# Substitutions in a nanobody against an MGMT family protein

The target is an MGMT family protein from Thermoprotei: MARRSIGAEAIEEAVYILLMLIPLGRVTTYSSLARTLGISPRTVGRILSRNRNIVVIPCHRVVMRDGRIGGYTPGGVGIKKRLLELEGVRFRGDRVDPGCVIDIAEMLGVGRRSRAPNI

The starting nanobody, numbered sequentially along its chain: QVQLVESGGGLVQAGGSLRLSCAASGFTLRRSIAHWYRQAPGKEREWVAAIIVPAGTTHYADSVKGRFTISRDNAKNTVYLQMNSLKPEDTAVYYCNVKALLSSGTIADYWGQGTQVTVSS

The predicted pose of the binder on its target:
Amino acid sequence: MARRSIGAEAIEEAVYILLMLIPLGRVTTYSSLARTLGISPRTVGRILSRNRNIVVIPCHRVVMRDGRIGGYTPGGVGIKKRLLELEGVRFRGDRVDPGCVIDIAEMLGVGRRSRAPNI
Amino acid sequence: QVQLVESGGGLVQAGGSLRLSCAASGFTLRRSIAHWYRQAPGKEREWVAAIIVPAGTTHYADSVKGRFTISRDNAKNTVYLQMNSLKPEDTAVYYCNVKALLSSGTIADYWGQGTQVTVSS
Repeated sequence: MARRSIGAEAIEEAVYILLMLIPLGRVTTYSSLARTLGISPRTVGRILSRNRNIVVIPCHRVVMRDGRIGGYTPGGVGIKKRLLELEGVRFRGDRVDPGCVIDIAEMLGVGRRSRAPNI
Repeated sequence: QVQLVESGGGLVQAGGSLRLSCAASGFTLRRSIAHWYRQAPGKEREWVAAIIVPAGTTHYADSVKGRFTISRDNAKNTVYLQMNSLKPEDTAVYYCNVKALLSSGTIADYWGQGTQVTVSS
């Protein structure tokens, strides 16, 4: 029996939830998302390219490991860069400033002490 | 009304086991990332384990790998932490944290009140 579409949908939902946790003015990488979910960076790229809700789900906040911004379906690389700049992401040439890059595992507190929330 | 309620804590001898539960009400865990954190007296809260609920993907702090298992039961809207081979160093208040995607499209960040785990030598 072919694997249920729910399995693929579940991974897609997980990617979208993680994207929505990325703070304004920060970006993450394809490899960071992939590592967090146990999938390939190529699979992350395919999921992001199929995102039909670009207003709510900030797929533009995902860049390559070396800081290059890669593709962006609506309007291409130039639009992606402008969106990131509007959000406060800094660039060095065509590369995102490493200080703006967040690792998803670090954001979630995985493997490190997290900042304690106010209780 | 949203609640996270932890239970299952208690006093146990080193080498023993406990199973913690985090029951969610007022929202569904299906679209969430759930965590267990712990805080020992005089120490900062530390992350223990996470589950990305839709995918079922789990992550663990190095200090608990191989001893603790995080899981979920979507039908019961509950996340679990099975803790085996407990050590005195595991003594802490354990907190459930859930980052949930709401129907509004925003992420809510919910915390439980905590449950005490005490491991005696």

Every structure here is predicted, and every binding outcome is inferred from those predictions rather than measured.

## Trial 1: P54→I

P54→I, in the binder's CDR2, is expected to leave affinity about the same. Proline lies against target helix residues A10, E13 and I17, and isoleucine trades A10 for A14. Binder H35 gains a hydrogen bond to the target backbone, but binder I33 and I52 lose some packing, so the changes may cancel. The starting design remains the parent.

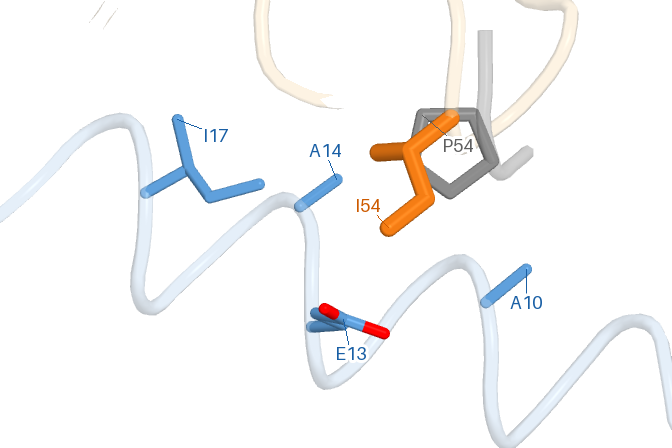
P54→I, with the old side chain gray, the new one orange and target A10, E13, A14 and I17 blue. Dashes in these pictures mark polar contacts in a single prediction; the text follows the consensus of the predictions, so the two can differ.

## Trial 2: R31→Y, H35→V, I52→H

Together, R31→Y, H35→V and I52→H are expected to reduce affinity sharply. In the parent's CDR1, R31 forms a salt bridge with target E13 and H35 touches target L108, while I52 in CDR2 meets target A14 and L37. The variant cannot be placed reliably, perhaps because it loses a charge pair and brings a polar ring to a nonpolar patch.

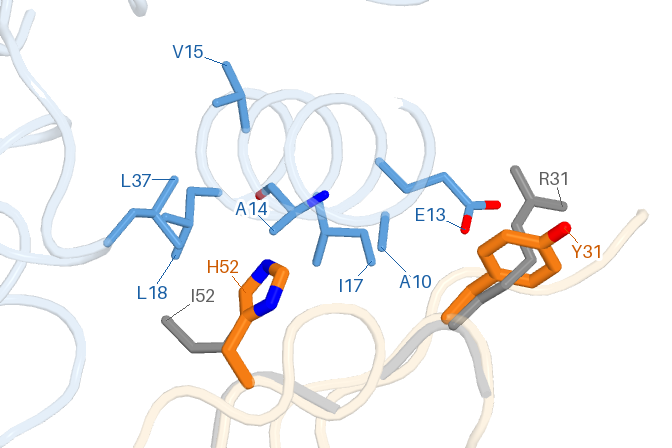
I52→H and R31→Y overlaid on the parent's pose, near target E13, A14 and L37.

## Trial 3: R31→I, I33→L, H35→M

The CDR1 set R31→I, I33→L and H35→M is expected to reduce affinity greatly. Binder I33 sits against target I17, L18 and L108, and leucine keeps its hydrophobicity but branches differently. No dependable binding mode emerges, suggesting that nonpolar character alone does not satisfy this surface.

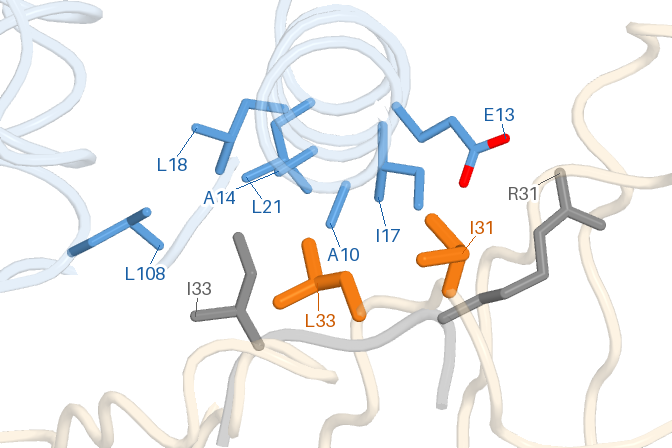
I33→L and R31→I beside target E13, I17, L18 and L108.

## Trial 4: I107→T

With I107→T in CDR3, predicted affinity hardly moves. Isoleucine touches target M20 and L21, whereas the smaller threonine reaches only L21. The lost contact appears dispensable, and the parent is kept.

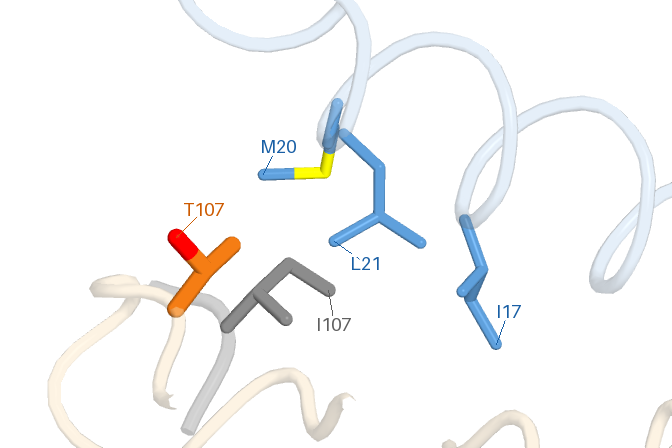
I107→T beside target I17, M20 and L21.

## Trial 5: R31→S, T57→S, H59→E

Combining R31→S, T57→S and H59→E is expected to reduce affinity severely. Binder T57 rests on target L37, and binder H59 hydrogen-bonds to the backbone of target T36 while touching target V110. The variant's position is uncertain, but the serines offer less surface, and glutamate's side chain normally cannot donate a hydrogen bond.

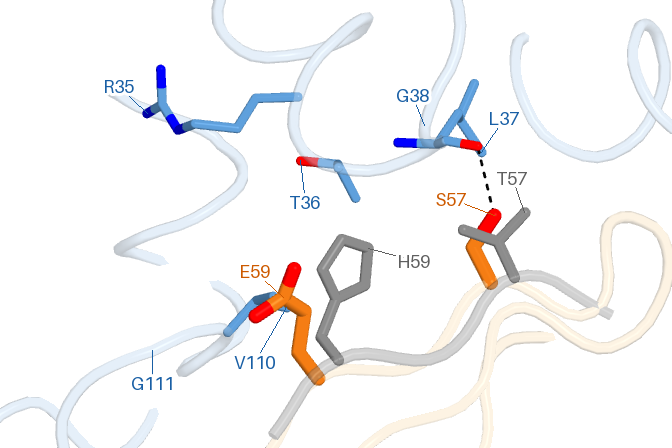
H59→E and T57→S near target T36, L37 and V110.

## Trial 6: R31→N, I52→P, D109→N

A large reduction in affinity is expected from R31→N, I52→P and D109→N. Binder D109, in CDR3, has no stable contact to lose. Asparagine at 31 cannot pair charges with target E13, and proline may distort CDR2, although there is no trustworthy complex in which to check either idea.

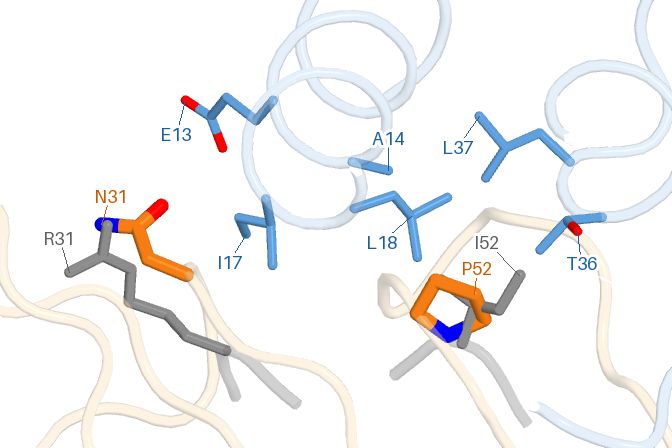
I52→P and R31→N near target E13, A14 and L37.

## Trial 7: R31→Q, I52→F, H59→Y

R31→Q, I52→F and H59→Y are expected to reduce affinity greatly. The variant finds no convincing placement. Besides removing the charge facing target E13, it puts larger aromatic side chains near target T36 and L37, where they may not fit.

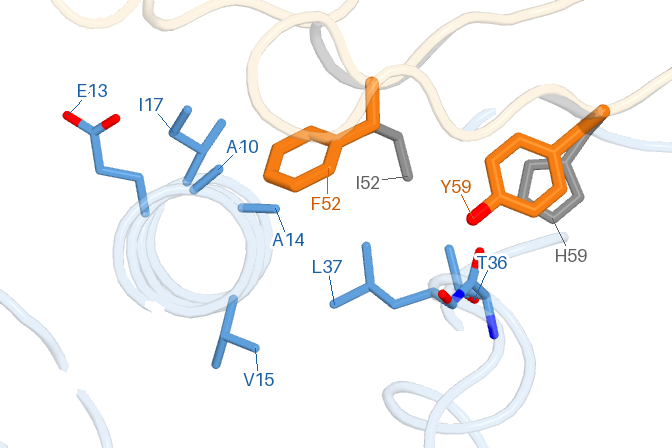
H59→Y and I52→F overlaid on the parent's pose, near target A14, T36 and L37.

## Trial 8: R30→S, I52→P, P54→L

Making R30→S, I52→P and P54→L is expected to reduce affinity steeply. Binder R30 only grazes target E13, while binder I52 and P54 cover target A10, E13, A14, I17 and L37 between them. The binding mode becomes uncertain even with R31 intact, possibly because CDR2 changes shape.

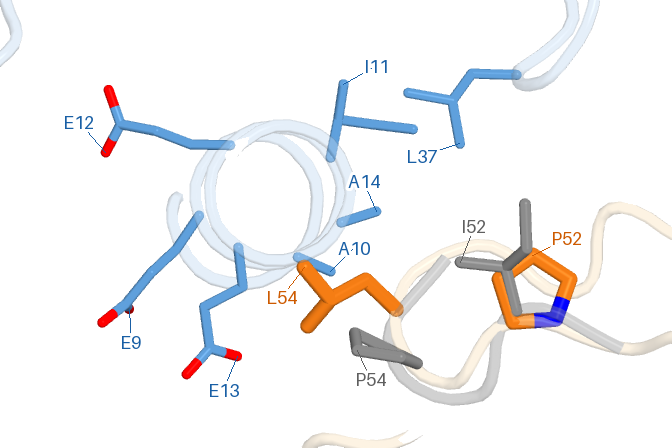
P54→L and I52→P overlaid on the parent's pose, near target A10, E13, A14 and L37.

## Trial 9: R31→L, H35→T, I52→L

The trio R31→L, H35→T and I52→L is expected to reduce affinity sharply. It removes the charged partner of target E13 and reshapes the side chains facing target L108 and L37. Without a reliable model, these effects cannot be separated. The parent is still the starting design.

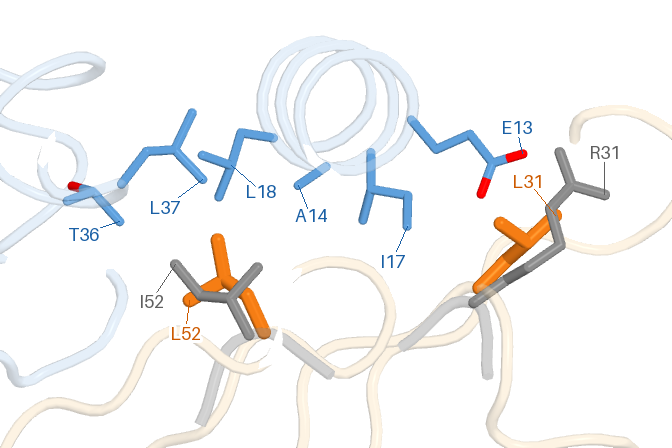
I52→L and R31→L near target E13, A14 and L37.

## Trial 10: R31→K, P54→I, A108→P

Together, R31→K, P54→I and A108→P are expected to enhance affinity greatly. Lysine preserves the salt bridge to target E13 and leans on target I17. Binder I54 meets target E13 and A14, while P108 in CDR3 makes no lasting contact. The binder shifts, and its H35 exchanges packing against target L108 for a hydrogen bond to that residue's backbone and contacts with target G109 and V110.

Since P54→I alone is neutral, the gain presumably needs at least one of the other substitutions. All three enter the new parent.

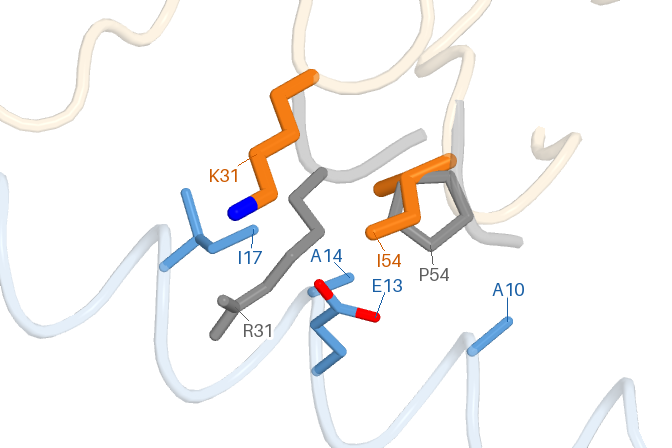
P54→I and R31→K beside target A10, E13, A14 and I17.

## Trial 11: I33→Q

On its own, I33→Q is expected to reduce affinity severely. Glutamine still touches target L108, but binder K31 loses its salt bridge, T57 its hydrogen bond to the backbone of target L37, and L101 its contact with target I17. A polar amide on this hydrophobic patch seems to unsettle the wider interface.

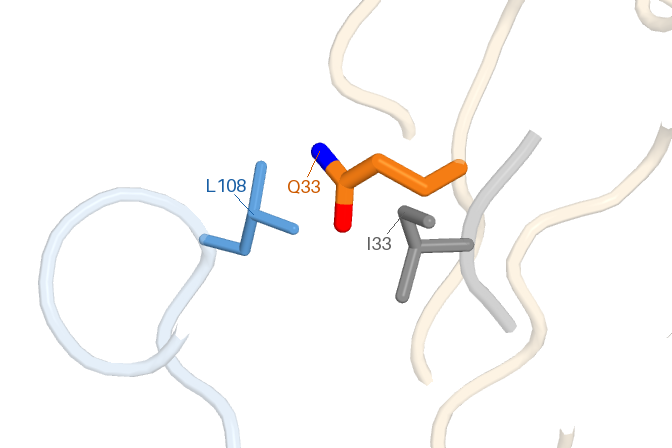
I33→Q beside target L108.

## Trial 12: I33→L, I54→Y, A55→I

I33→L, I54→Y and A55→I are expected to reduce affinity greatly. Leucine spreads onto target L18, L21 and M107, tyrosine meets target E13 and I17, and isoleucine covers target A10, I11 and A14. However, the binder moves, breaking a salt bridge from its R30 to target E13 and pulling its H35 off target G109 and V110. The added packing apparently fails to compensate.

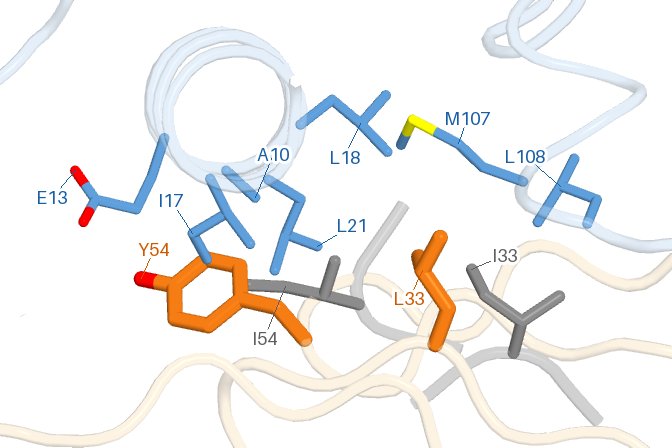
I54→Y and I33→L among target E13, I17, L18, L21, M107 and L108.

## Trial 13: S104→T

S104→T in CDR3 is expected to reduce affinity. Neither side chain touches the target consistently. Binder H35 loses contact with target V110, but the contacts do not clearly explain the result.

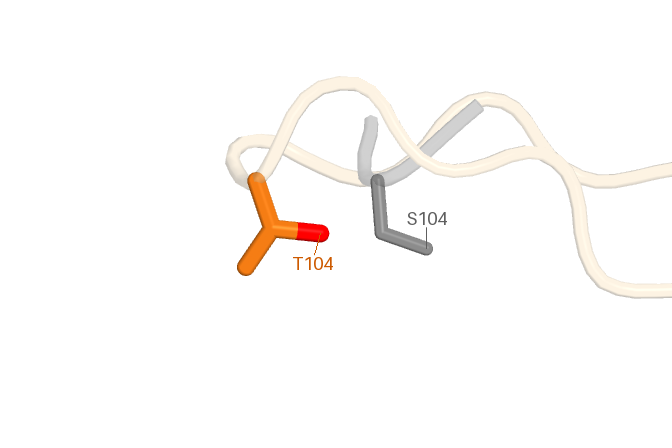
S104→T, with no target residue near enough to show.

## Trial 14: I33→F, T57→W, H59→Q

A large reduction in affinity is expected from I33→F, T57→W and H59→Q. The parent's T57 and H59 hydrogen-bond to the backbone of target L37 and T36, and its I33 meets target L108. Bulky rings may crowd these close approaches, though the variant's placement is unresolved.

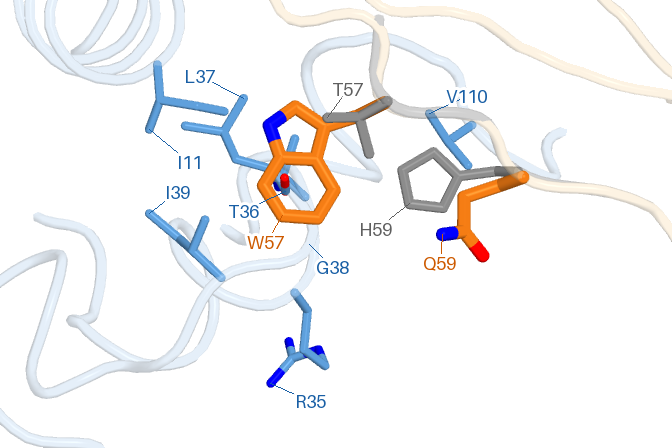
T57→W and H59→Q overlaid on the parent's pose, near target T36, L37 and V110.

## Trial 15: L101→P

In CDR3, L101→P is expected to reduce affinity. Leucine spans target I17 and L21, a helical turn apart, whereas proline reaches only L21. Shorter reach or a constrained backbone could be responsible. The trial 10 design remains the parent.

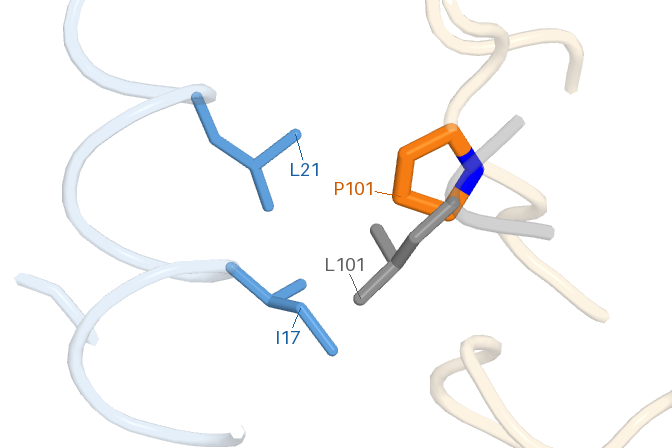
L101→P beside target I17 and L21.

## Trial 16: S103→R

S103→R in CDR3 is expected to enhance affinity. Serine has no stable contact, but arginine reaches target M20, plausibly using the nonpolar stretch of its long side chain. The gain comes even though binder K31 loses its salt bridge to target E13. This variant becomes the parent.

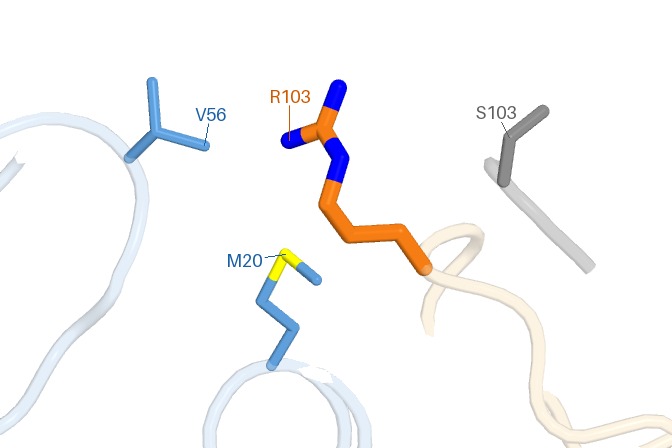
S103→R near target M20 and V56, with the previous binder overlaid on the new pose.

## Trial 17: I52→Q, I54→T, L101→E, I107→T

Combining I52→Q, I54→T, L101→E and I107→T is expected to reduce affinity sharply. The old side chains cover a largely nonpolar surface including target A14, I17, L21, L37 and M107. No reliable complex is predicted, probably because burying polar or charged groups there strips away water without supplying partners.

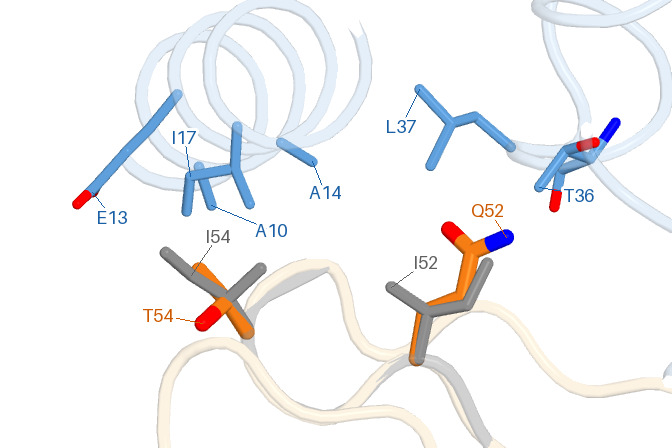
I54→T and I52→Q overlaid on the parent's pose, near target A14, I17, T36 and L37.

## Trial 18: G56→A, A100→P, R103→P, I107→T

Together, G56→A, A100→P, R103→P and I107→T are expected to enhance affinity. Contacts do not explain this. Binder positions 56 and 100 have no stable partner before or after, P103 merely brushes target M20 and L21, and T107 gives up target M107. Replacing glycine and adding prolines may stiffen the loops in a suitable shape, but no single substitution can be credited. All four are kept.

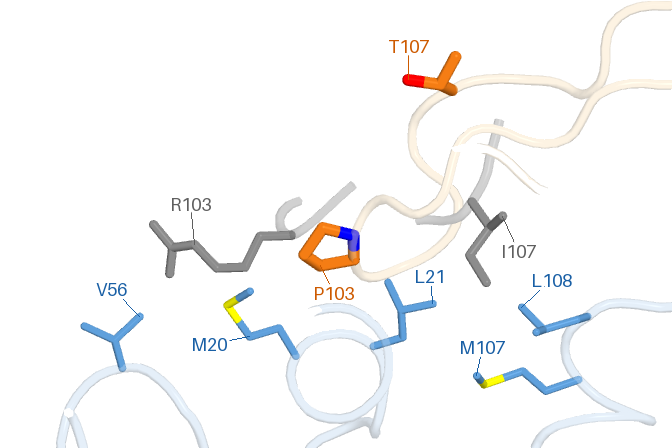
R103→P and I107→T near target M20, L21 and M107.

## The resulting design

The trial 18 design is the best overall, with predicted affinity far above the start. It carries R31→K, P54→I, G56→A, A100→P, S103→P, I107→T and A108→P.

Its sequence is: QVQLVESGGGLVQAGGSLRLSCAASGFTLRKSIAHWYRQAPGKEREWVAAIIVIAATTHYADSVKGRFTISRDNAKNTVYLQMNSLKPEDTAVYYCNVKPLLPSGTTPDYWGQGTQVTVSS

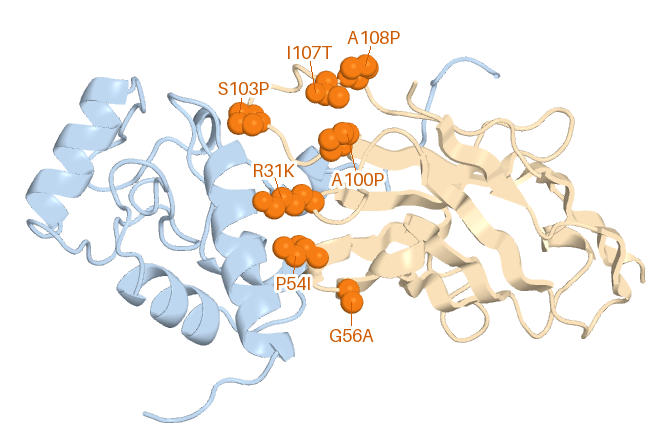
The final complex, with the target pale blue, the binder pale orange and side chains that differ from the start as orange spheres.

## What this target wants from a binder

The predictions favor aliphatic side chains against the target's helices: binder I33 on target L108, I52 on target T36 and L37, I54 on target E13 and A14, and L101 among target I17, L18, L21 and L108. Single substitutions support I33 and L101 directly, whereas I52 changes only alongside other positions.

Around this core, the favored design uses binder H35, T57 and H59 to hydrogen-bond to the backbone of target L108, L37 and T36, respectively. It also keeps basic residues in CDR1, with R30 pairing with target E13 and K31 resting on target I17. Framework residues Y37, R45, W47 and W111 support the target loop from V110 to A116.

The predictions disfavor glutamine at binder position 33, proline at 101, and combinations that make the core polar, add aromatic bulk to CDR2 or remove the positive charge at 31. They accommodate prolines at CDR3 positions 100, 103 and 108, which make little direct contact with the target.